Designing a nanobody against a Peptostreptococcus DUF2922 protein

The target was a DUF2922 domain-containing protein from Peptostreptococcus, possibly a single domain of it.

Target sequence: MEVRKTIAMRFKKDDGKTFNLSVRNPGPGVNEEAIKKVMDMVIEKNVFRIKGHGLIKALDAKIVETNTETYDLVL

Starting nanobody, numbered sequentially along the chain: QVQLQESGGGLVQAGGSLTLSCAVSGLVFFPQSMGWFRQAPGKEREFVAAINRDGGSTYYTDSVKGRFTISRDNAKNTVFLQMNSLKPEDTAVYYCAATVFDFEDPSDFRDYVLYWGQGTQVTVSS

The two are predicted to dock like this:
């Protein structure tokens, strides 16, 4: 069984719209606290510009896990 | 504590080659997009190259296209910059850069850098 993780993070821009960022295959240390620290750093550094708009607030995050089971069939 | 450690800089004659490497440690997340910037004396730091997480997409500033190649070894959390046909105007401190985000088009990388290395000097003599 293969397990894959994606972290989906949502931010609010200064134009009132939502910006989504994803992290594919995060490291084994990922958890709620680590995700919150990264999102806080993104806002605190205030270096991101999306079509001229900065990120002003972290909204939420989720971890999406996908399990894959592969069968080697003799056909 | 995140650390980016550059190596491979030095003095080289014009027309020569160097390979820079950057080892990443201390990230909670596996580094996604990575890249290189450079800063010549008295100038602003400028973007050089970026690579996405899987190495499938790369992006270069125009002045280095065809001469520089960015690559990565994810088993070692290391990014490389192969610099060929070096010119005196390539003289600069080269900085490794990383983010926790992966971009399908790495041209966006330069606006999302979260971590910087301390830099390695490259000097190209004429």
């Amino acid at each position: 069984m293969e397990v894959r993780k994606t972290i989906a993070m949502r931010f609010k821009k200064d134009d009132g719209k939502t910006f989504n960022l994803s992290v594919r295959n995060p490291g084994p240390g990922v958890n709620e606290e680590a995700i919150k620290k990264v999102m806080d750093m993104v806002i605190e550094k205030n270096v991101f510009r999306i079509k001229g708009h900065g990120l002003i607030k972290a909204l939420d995050a989720k971890i999406v896990e996908t399990n894959t089971e592969t069968y080697d069939l003799v056909l | 504590q995140v650390q980016l450690q550059e190596s491979g800089g030095g003095l080289v004659q014009a027309g020569g080659s160097l390979t820079l490497s950057c080892a990443v440690s201390g990230l909670v997340f596996f580094p996604q997009s990575m890249g290189w910037f450079r800063q010549a004396p008295g100038k602003e730091r400028e973007f050089v190259a970026a690579i996405n997480r899987d190495g499938g997409s790369t992006y270069y500033t125009d002045s280095v296209k065809g001469r520089f190649t960015i690559s990565r070894d994810n088993a070692k959390n290391t990014v490389f910059l192969q610099m060929n046909s070096l010119k005196p105007e390539d003289t600069a401190v080269y900085y490794c850069a990383a983010t926790v985000f992966d971009f399908e088009d790495p041209s966006d990388f330069r606006d999302y850098v979260l971590y910087w290395g301390q830099g390695t000097q490259v000097t190209v003599s004429s």

All structures and binding effects described here were predicted by computation, and none was measured in a laboratory.

The first variant changed the nanobody's aspartate 102 to proline and tyrosine 112 to histidine, both in CDR3. Computed binding stayed about level. Neither design could be placed reliably on the target, so there were no dependable contacts to compare. The starting sequence remained the incumbent, the best design so far.

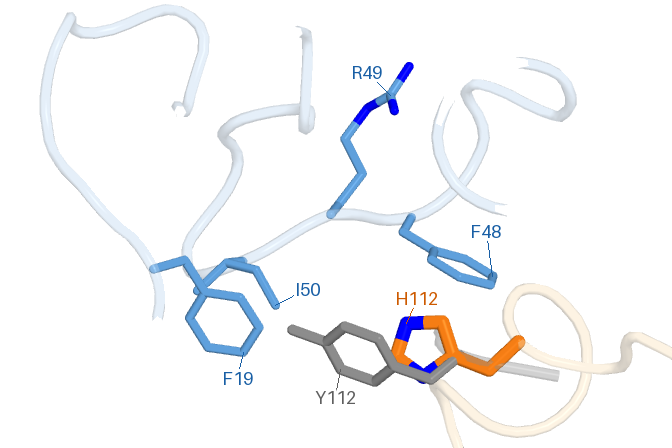
Tyrosine 112 to histidine near target Phe19, Phe48, Arg49 and Ile50, with the old side chain gray, the new one orange and target residues blue. The close-ups each come from a single predicted structure, whose polar contacts are dashed; the text follows the consensus of the predictions, so the two can differ.

Changing phenylalanine 30 to tyrosine, in CDR1, made little difference to computed binding. Where the incumbent's placement had been uncertain, Tyr30 lay against the target loop at Pro26, Gly27 and Pro28 and formed a backbone-to-backbone hydrogen bond with Pro26. These contacts brought no clear gain, and the replacement was set aside.

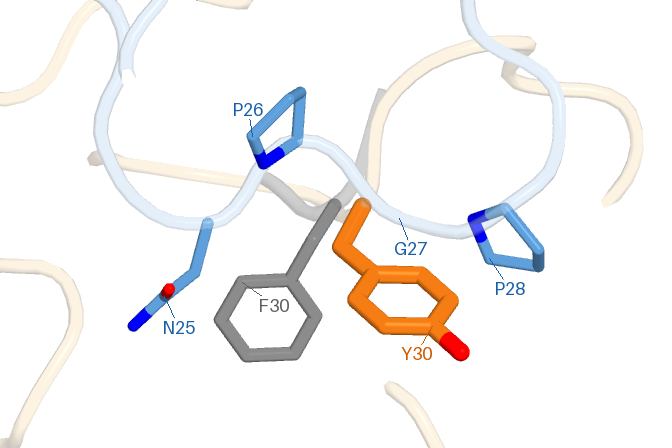
Phenylalanine 30 to tyrosine, beside target Asn25, Pro26, Gly27 and Pro28.

The replacement of aspartate 102 by lysine was computed to be unfavorable. It reversed a charge in CDR3, but with the binding position uncertain both before and after, no contact could explain the decline. Asp102 stayed.

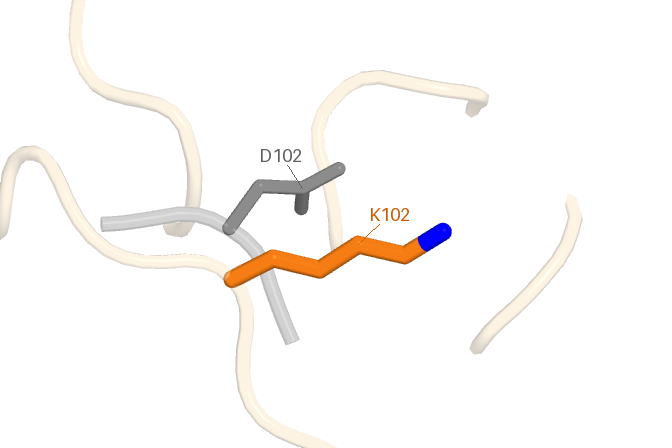
Aspartate 102 to lysine, with the old binder laid onto the new pose and no target residue close enough to draw.

With phenylalanine 103 changed to isoleucine, computed binding went up. The complex could now be modelled with some confidence, yet Ile103 made no lasting contact with the target. The smaller, branched side chain may have helped indirectly, through the shape of CDR3. This variant became the incumbent.

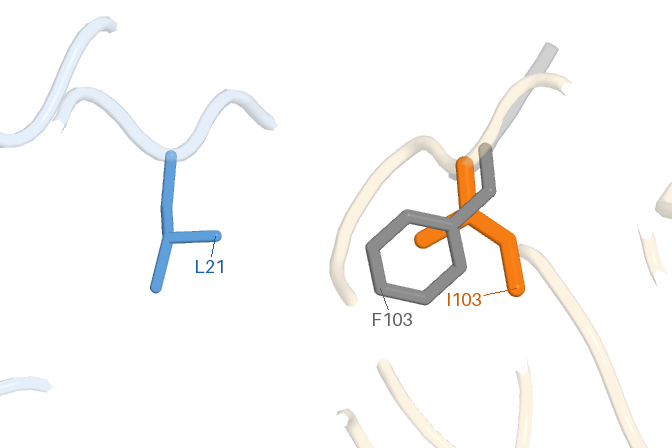
Phenylalanine 103 to isoleucine, near target Leu21.

The next variant combined phenylalanine 30 to tyrosine with glutamine 32 to asparagine, and was computed to be favorable. Phe30 had made no consistent contact, whereas Tyr30 again rested on target Pro26, Gly27 and Pro28 and hydrogen-bonded to Pro26, backbone to backbone. The shorter Asn32 gave up the hydrogen bond from Gln32 to the backbone of target Arg24. Aromatic rings often stack well on proline, but phenylalanine has a ring too, and tyrosine alone had been neutral in the starting design. Neither replacement could be credited separately, and both were carried forward.

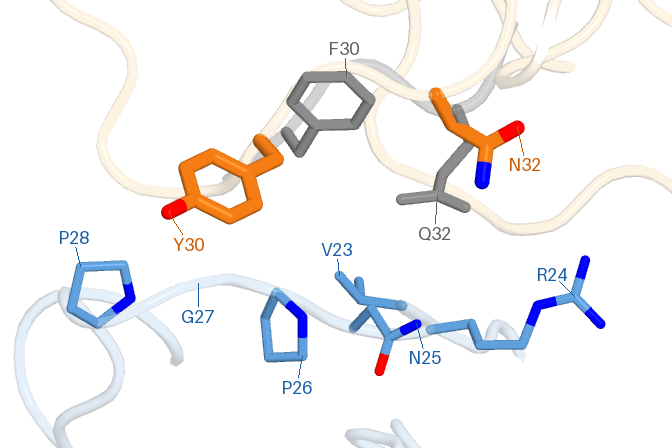
Phenylalanine 30 to tyrosine and glutamine 32 to asparagine, along target Val23 to Pro28.

Phenylalanine 29 to tryptophan and asparagine 32 to lysine came next, and together they raised computed binding. Trp29 occupied the same hydrophobic pocket as Phe29, formed by target Ile7 and Val23 on strands, Pro26 and Val30 on a loop, and Ala34, Ile35 and Val38 on a helix. Unlike Asn32, Lys32 hydrogen-bonded to the backbone of target Arg24 and Asn25.

Elsewhere, binder Val100 gained contact with target Val38, and binder Val28 left target Ala34. Binder Arg53 lost a hydrogen bond to the backbone of target Arg24, but also escaped the nearness of that residue's like charge. A fuller pocket, the reach of lysine and reduced repulsion could all have contributed. Both replacements entered the incumbent.

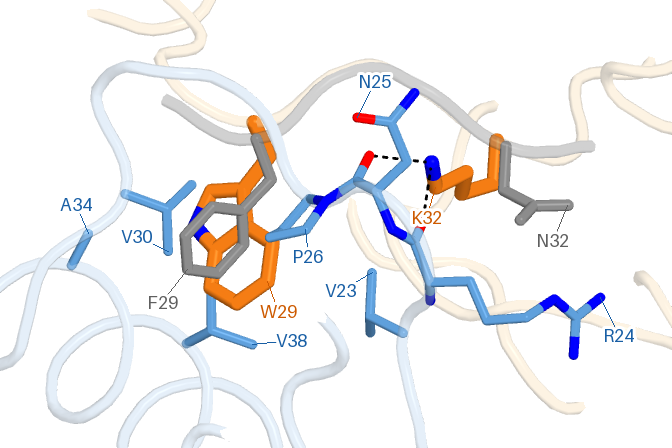
Phenylalanine 29 to tryptophan and asparagine 32 to lysine, with target Val23 to Pro26, Val30, Ala34 and Val38.

Tyrosine 112 to phenylalanine left computed binding essentially unchanged. Tyr112 had touched target Leu21 and Phe48, and Phe112 kept only Phe48. The hydroxyl group and the Leu21 contact therefore seemed dispensable. The incumbent kept its tyrosine.

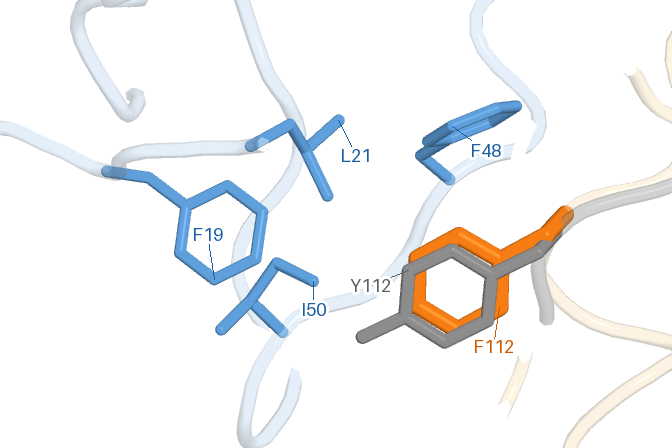
Tyrosine 112 to phenylalanine, among target Phe19, Leu21, Phe48 and Ile50.

When leucine 114 was changed to alanine, computed binding went down sharply. Leu114, late in CDR3, had nestled against target Met41 and Phe48, and without it the nanobody had no reliable placement. A methyl group was probably too short to cover this hydrophobic surface, although leucine may also have supported the CDR3 loop itself. Leu114 was retained.

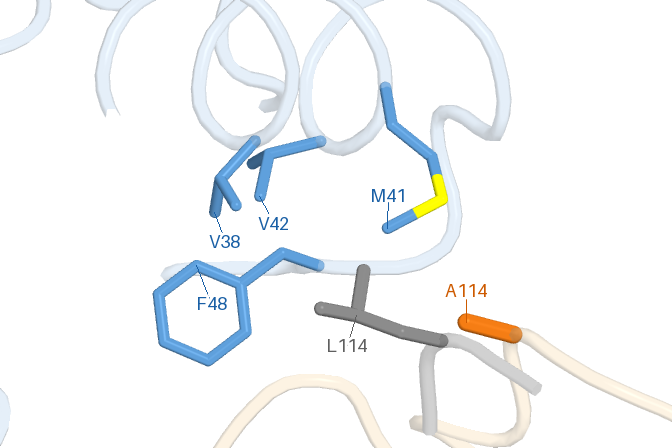
Leucine 114 to alanine, near target Val38, Met41, Val42 and Phe48.

Aspartate 111 to arginine was computed to be favorable. Asp111 had only grazed the target loop at Val47, Phe48 and Arg49. Arg111 lay against Val47 and hydrogen-bonded to its backbone. Arginine offers a long aliphatic stem and a tip rich in hydrogen-bond donors, which plausibly suited a hydrophobic residue with an accessible backbone. The gain came even though binder Asp102 lost a hydrogen bond to the backbone of target Arg24 and binder Leu114 lost contact with target Phe48. This variant took over as the incumbent.

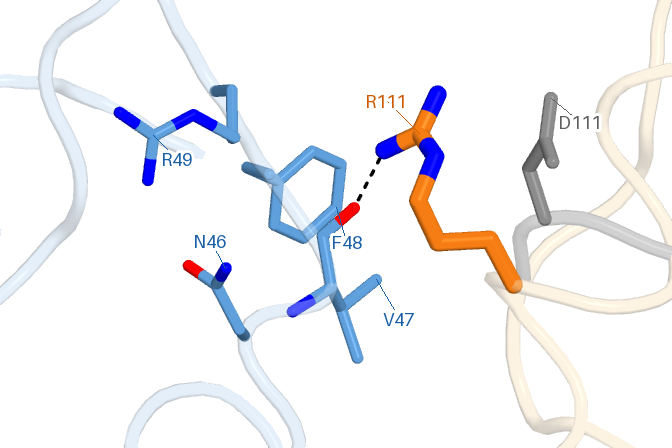
Aspartate 111 to arginine beside target Asn46, Val47, Phe48 and Arg49, with the old binder laid onto the new pose.

A variant carrying valine 28 to proline and valine 100 to leucine was computed to be strongly unfavorable. Val28 had sat against target Gly29 and Val30, but Pro28 touched Val38 instead, while Leu100 kept the Val38 contact that Val100 had made. Nearby, binder Trp29 traded target Ala34 for Met9, Tyr30 lost target Asn25, and Lys32 gained target Val23. This suggested that CDR1 had shifted, perhaps because proline restricts the backbone, though the leucine could have shared the blame. Neither replacement was kept.

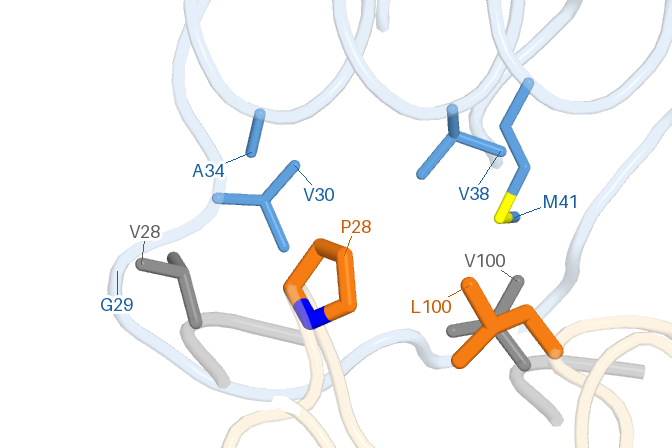
Valine 28 to proline and valine 100 to leucine, with target Gly29, Val30, Ala34, Val38 and Met41.

Valine 28 to proline was then paired with aspartate 108 to isoleucine, and computed binding fell steeply. Pro28 moved from the Gly29 and Val30 contacts of valine to target Ala34. Once more, binder Trp29 exchanged target Ala34 for Met9 and Tyr30 lost target Asn25. Binder position 108 made no stable contact with either side chain. The repeated disturbance pointed to proline as the likely cause, although it was never tested alone. The incumbent stood.

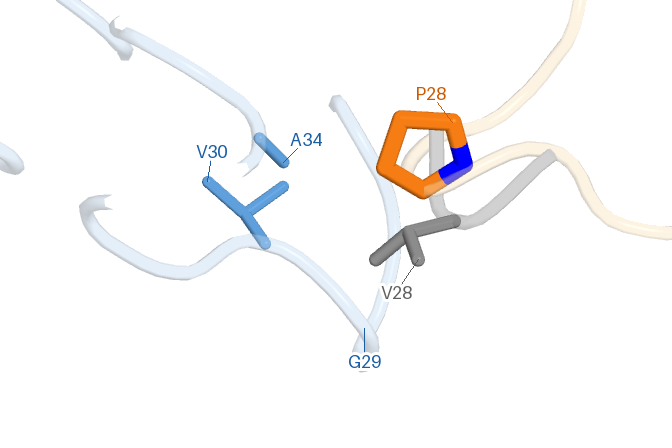
Valine 28 to proline, near target Gly29, Val30 and Ala34.

Changing valine 100 to tryptophan together with tyrosine 112 to methionine proved highly unfavorable in the computation. Val100 had touched target Val38, and Tyr112 had covered target Val47 and Phe48, but the variant could not be positioned with confidence. Tryptophan may have crowded the helix, or methionine may have been a poor substitute for a flat ring. The two effects could not be separated, and both replacements were dropped.

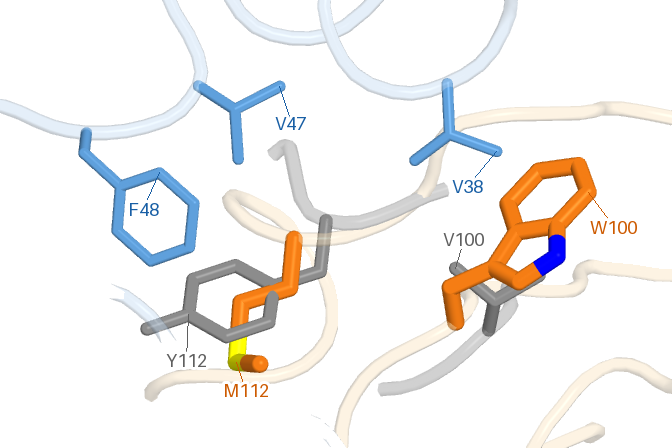
Valine 100 to tryptophan and tyrosine 112 to methionine, with target Val38, Val47 and Phe48.

On its own, tyrosine 112 to histidine had no appreciable effect on computed binding. His112 preserved the contacts with target Val47 and Phe48 and added a hydrogen bond to the Val47 backbone. As with phenylalanine, another aromatic ring appeared to serve about equally well, and the extra bond brought no evident benefit. The incumbent was unchanged.

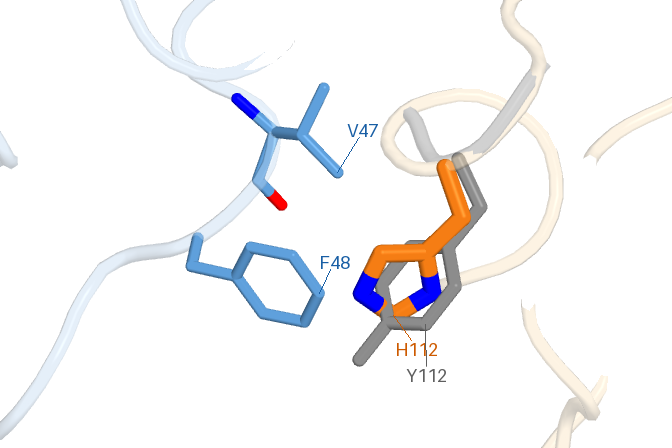
Tyrosine 112 to histidine, beside target Val47 and Phe48.

Tryptophan 29 to tyrosine sent computed binding far down. In the incumbent, Trp29 filled the pocket lined by target Ile7, Val23, Pro26, Val30, Ala34, Ile35 and Val38, and also hydrogen-bonded to the Ala34 backbone. With tyrosine, no dependable arrangement emerged. Phenylalanine had occupied this pocket earlier, so a smaller ring was probably not the whole explanation, and burying a hydroxyl among nonpolar side chains may have been costly. Trp29 stayed.

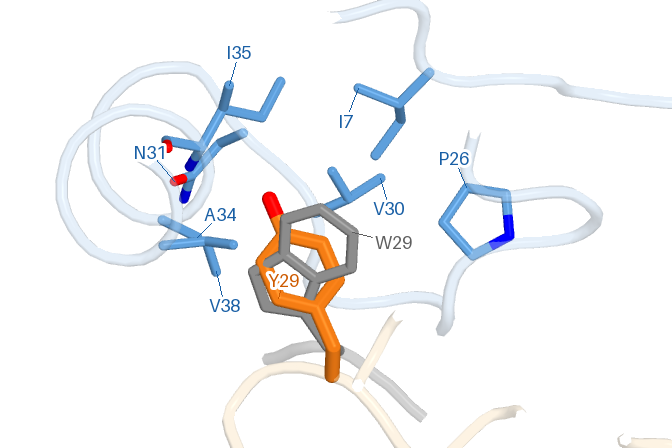
Tryptophan 29 to tyrosine, among target Ile7, Pro26, Val30, Ala34, Ile35 and Val38.

For tyrosine 112 to aspartate, the computed effect was markedly unfavorable. Asp112 kept none of tyrosine's contact with target Val47 and Phe48, and binder Val100 also came away from target Val38. A short, charged side chain presumably could not cover the nonpolar patch that tyrosine, phenylalanine and histidine had all reached. The replacement was discarded.

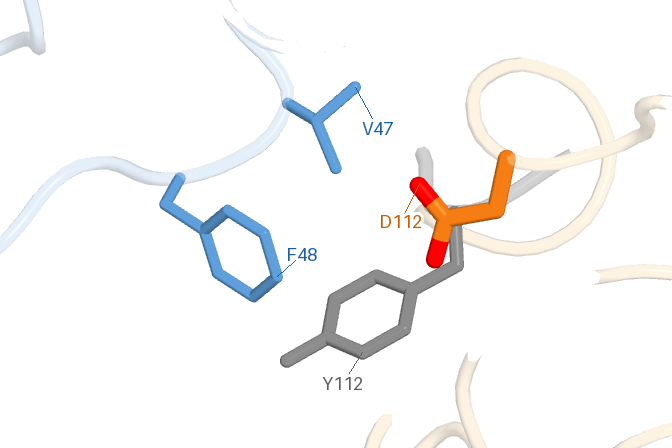
Tyrosine 112 to aspartate, near target Val47 and Phe48.

Proline 106 to glutamate, combined with aspartate 108 to isoleucine, left computed binding roughly where it was. Neither CDR3 position engaged the target consistently before or after, which may explain their tolerance. The result also strengthened the case that Pro28, rather than Ile108, had caused the earlier loss. The incumbent was retained.

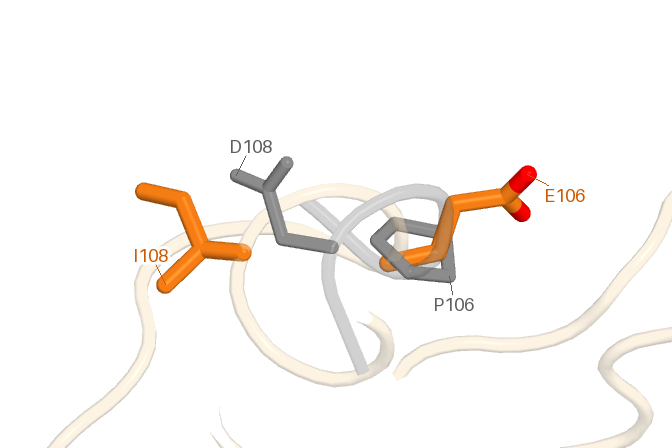
Proline 106 to glutamate and aspartate 108 to isoleucine, with no target residue close enough to draw.

Replacing tyrosine 30 with glutamine was computed to be very unfavorable. Tyr30 had lain along target Asn25, Pro26, Gly27 and Pro28, with its backbone hydrogen bond to Pro26. Gln30 only brushed Pro26 and Gly27. Glutamine has the same backbone atoms, so the loss of that bond suggested that the ring had helped hold the two loops together. Tyr30 was kept.

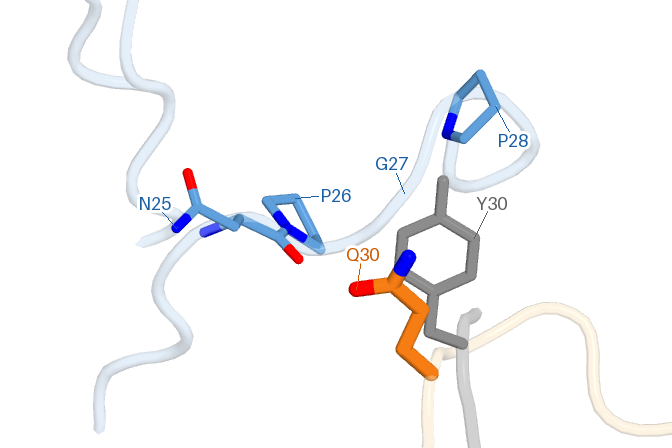
Tyrosine 30 to glutamine, beside target Asn25, Pro26, Gly27 and Pro28.

The best design overall was the incumbent established by aspartate 111 to arginine. Relative to the start, it also carried phenylalanine 29 to tryptophan, phenylalanine 30 to tyrosine, glutamine 32 to lysine and phenylalanine 103 to isoleucine. Its computed binding was far better than the starting nanobody's, although the interface was predicted with only moderate confidence.

Final sequence: QVQLQESGGGLVQAGGSLTLSCAVSGLVWYPKSMGWFRQAPGKEREFVAAINRDGGSTYYTDSVKGRFTISRDNAKNTVFLQMNSLKPEDTAVYYCAATVFDIEDPSDFRRYVLYWGQGTQVTVSS

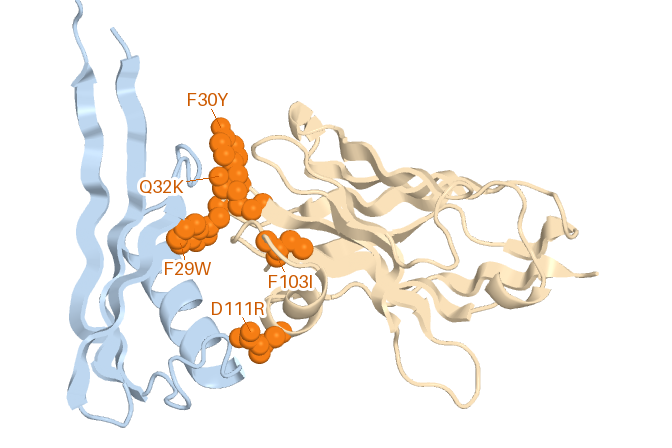
The whole final complex, with the target pale blue, the binder pale orange and the side chains that differ from the start as orange spheres.

In CDR1, the predictions favored tryptophan at binder position 29, in the hydrophobic pocket between the target's strands and helix, and tyrosine at 30, against the proline-rich loop. Lysine at 32, reaching the backbone of target Arg24 and Asn25, accompanied a gain but was not tested alone. In CDR3, they favored arginine at 111 against target Val47, an aromatic ring at 112 against target Phe48, leucine at 114 against target Met41, and isoleucine over phenylalanine at 103, despite its lack of steady contact. Binder Phe101, touching target Leu21, Val23, Val42 and Phe48, and binder Tyr115, touching target Met41, also formed part of the interface but were never varied.

The predictions disfavored tyrosine at binder position 29, glutamine at 30, aspartate at 112, alanine at 114 and, in the starting design, lysine at 102. Proline at 28 and larger side chains at 100 also fared badly, though only in paired replacements, so valine remained the safer choice at both. Overall, the modelled target preferred well-fitted hydrophobic and aromatic side chains, flanked by long polar ones that could reach its backbone.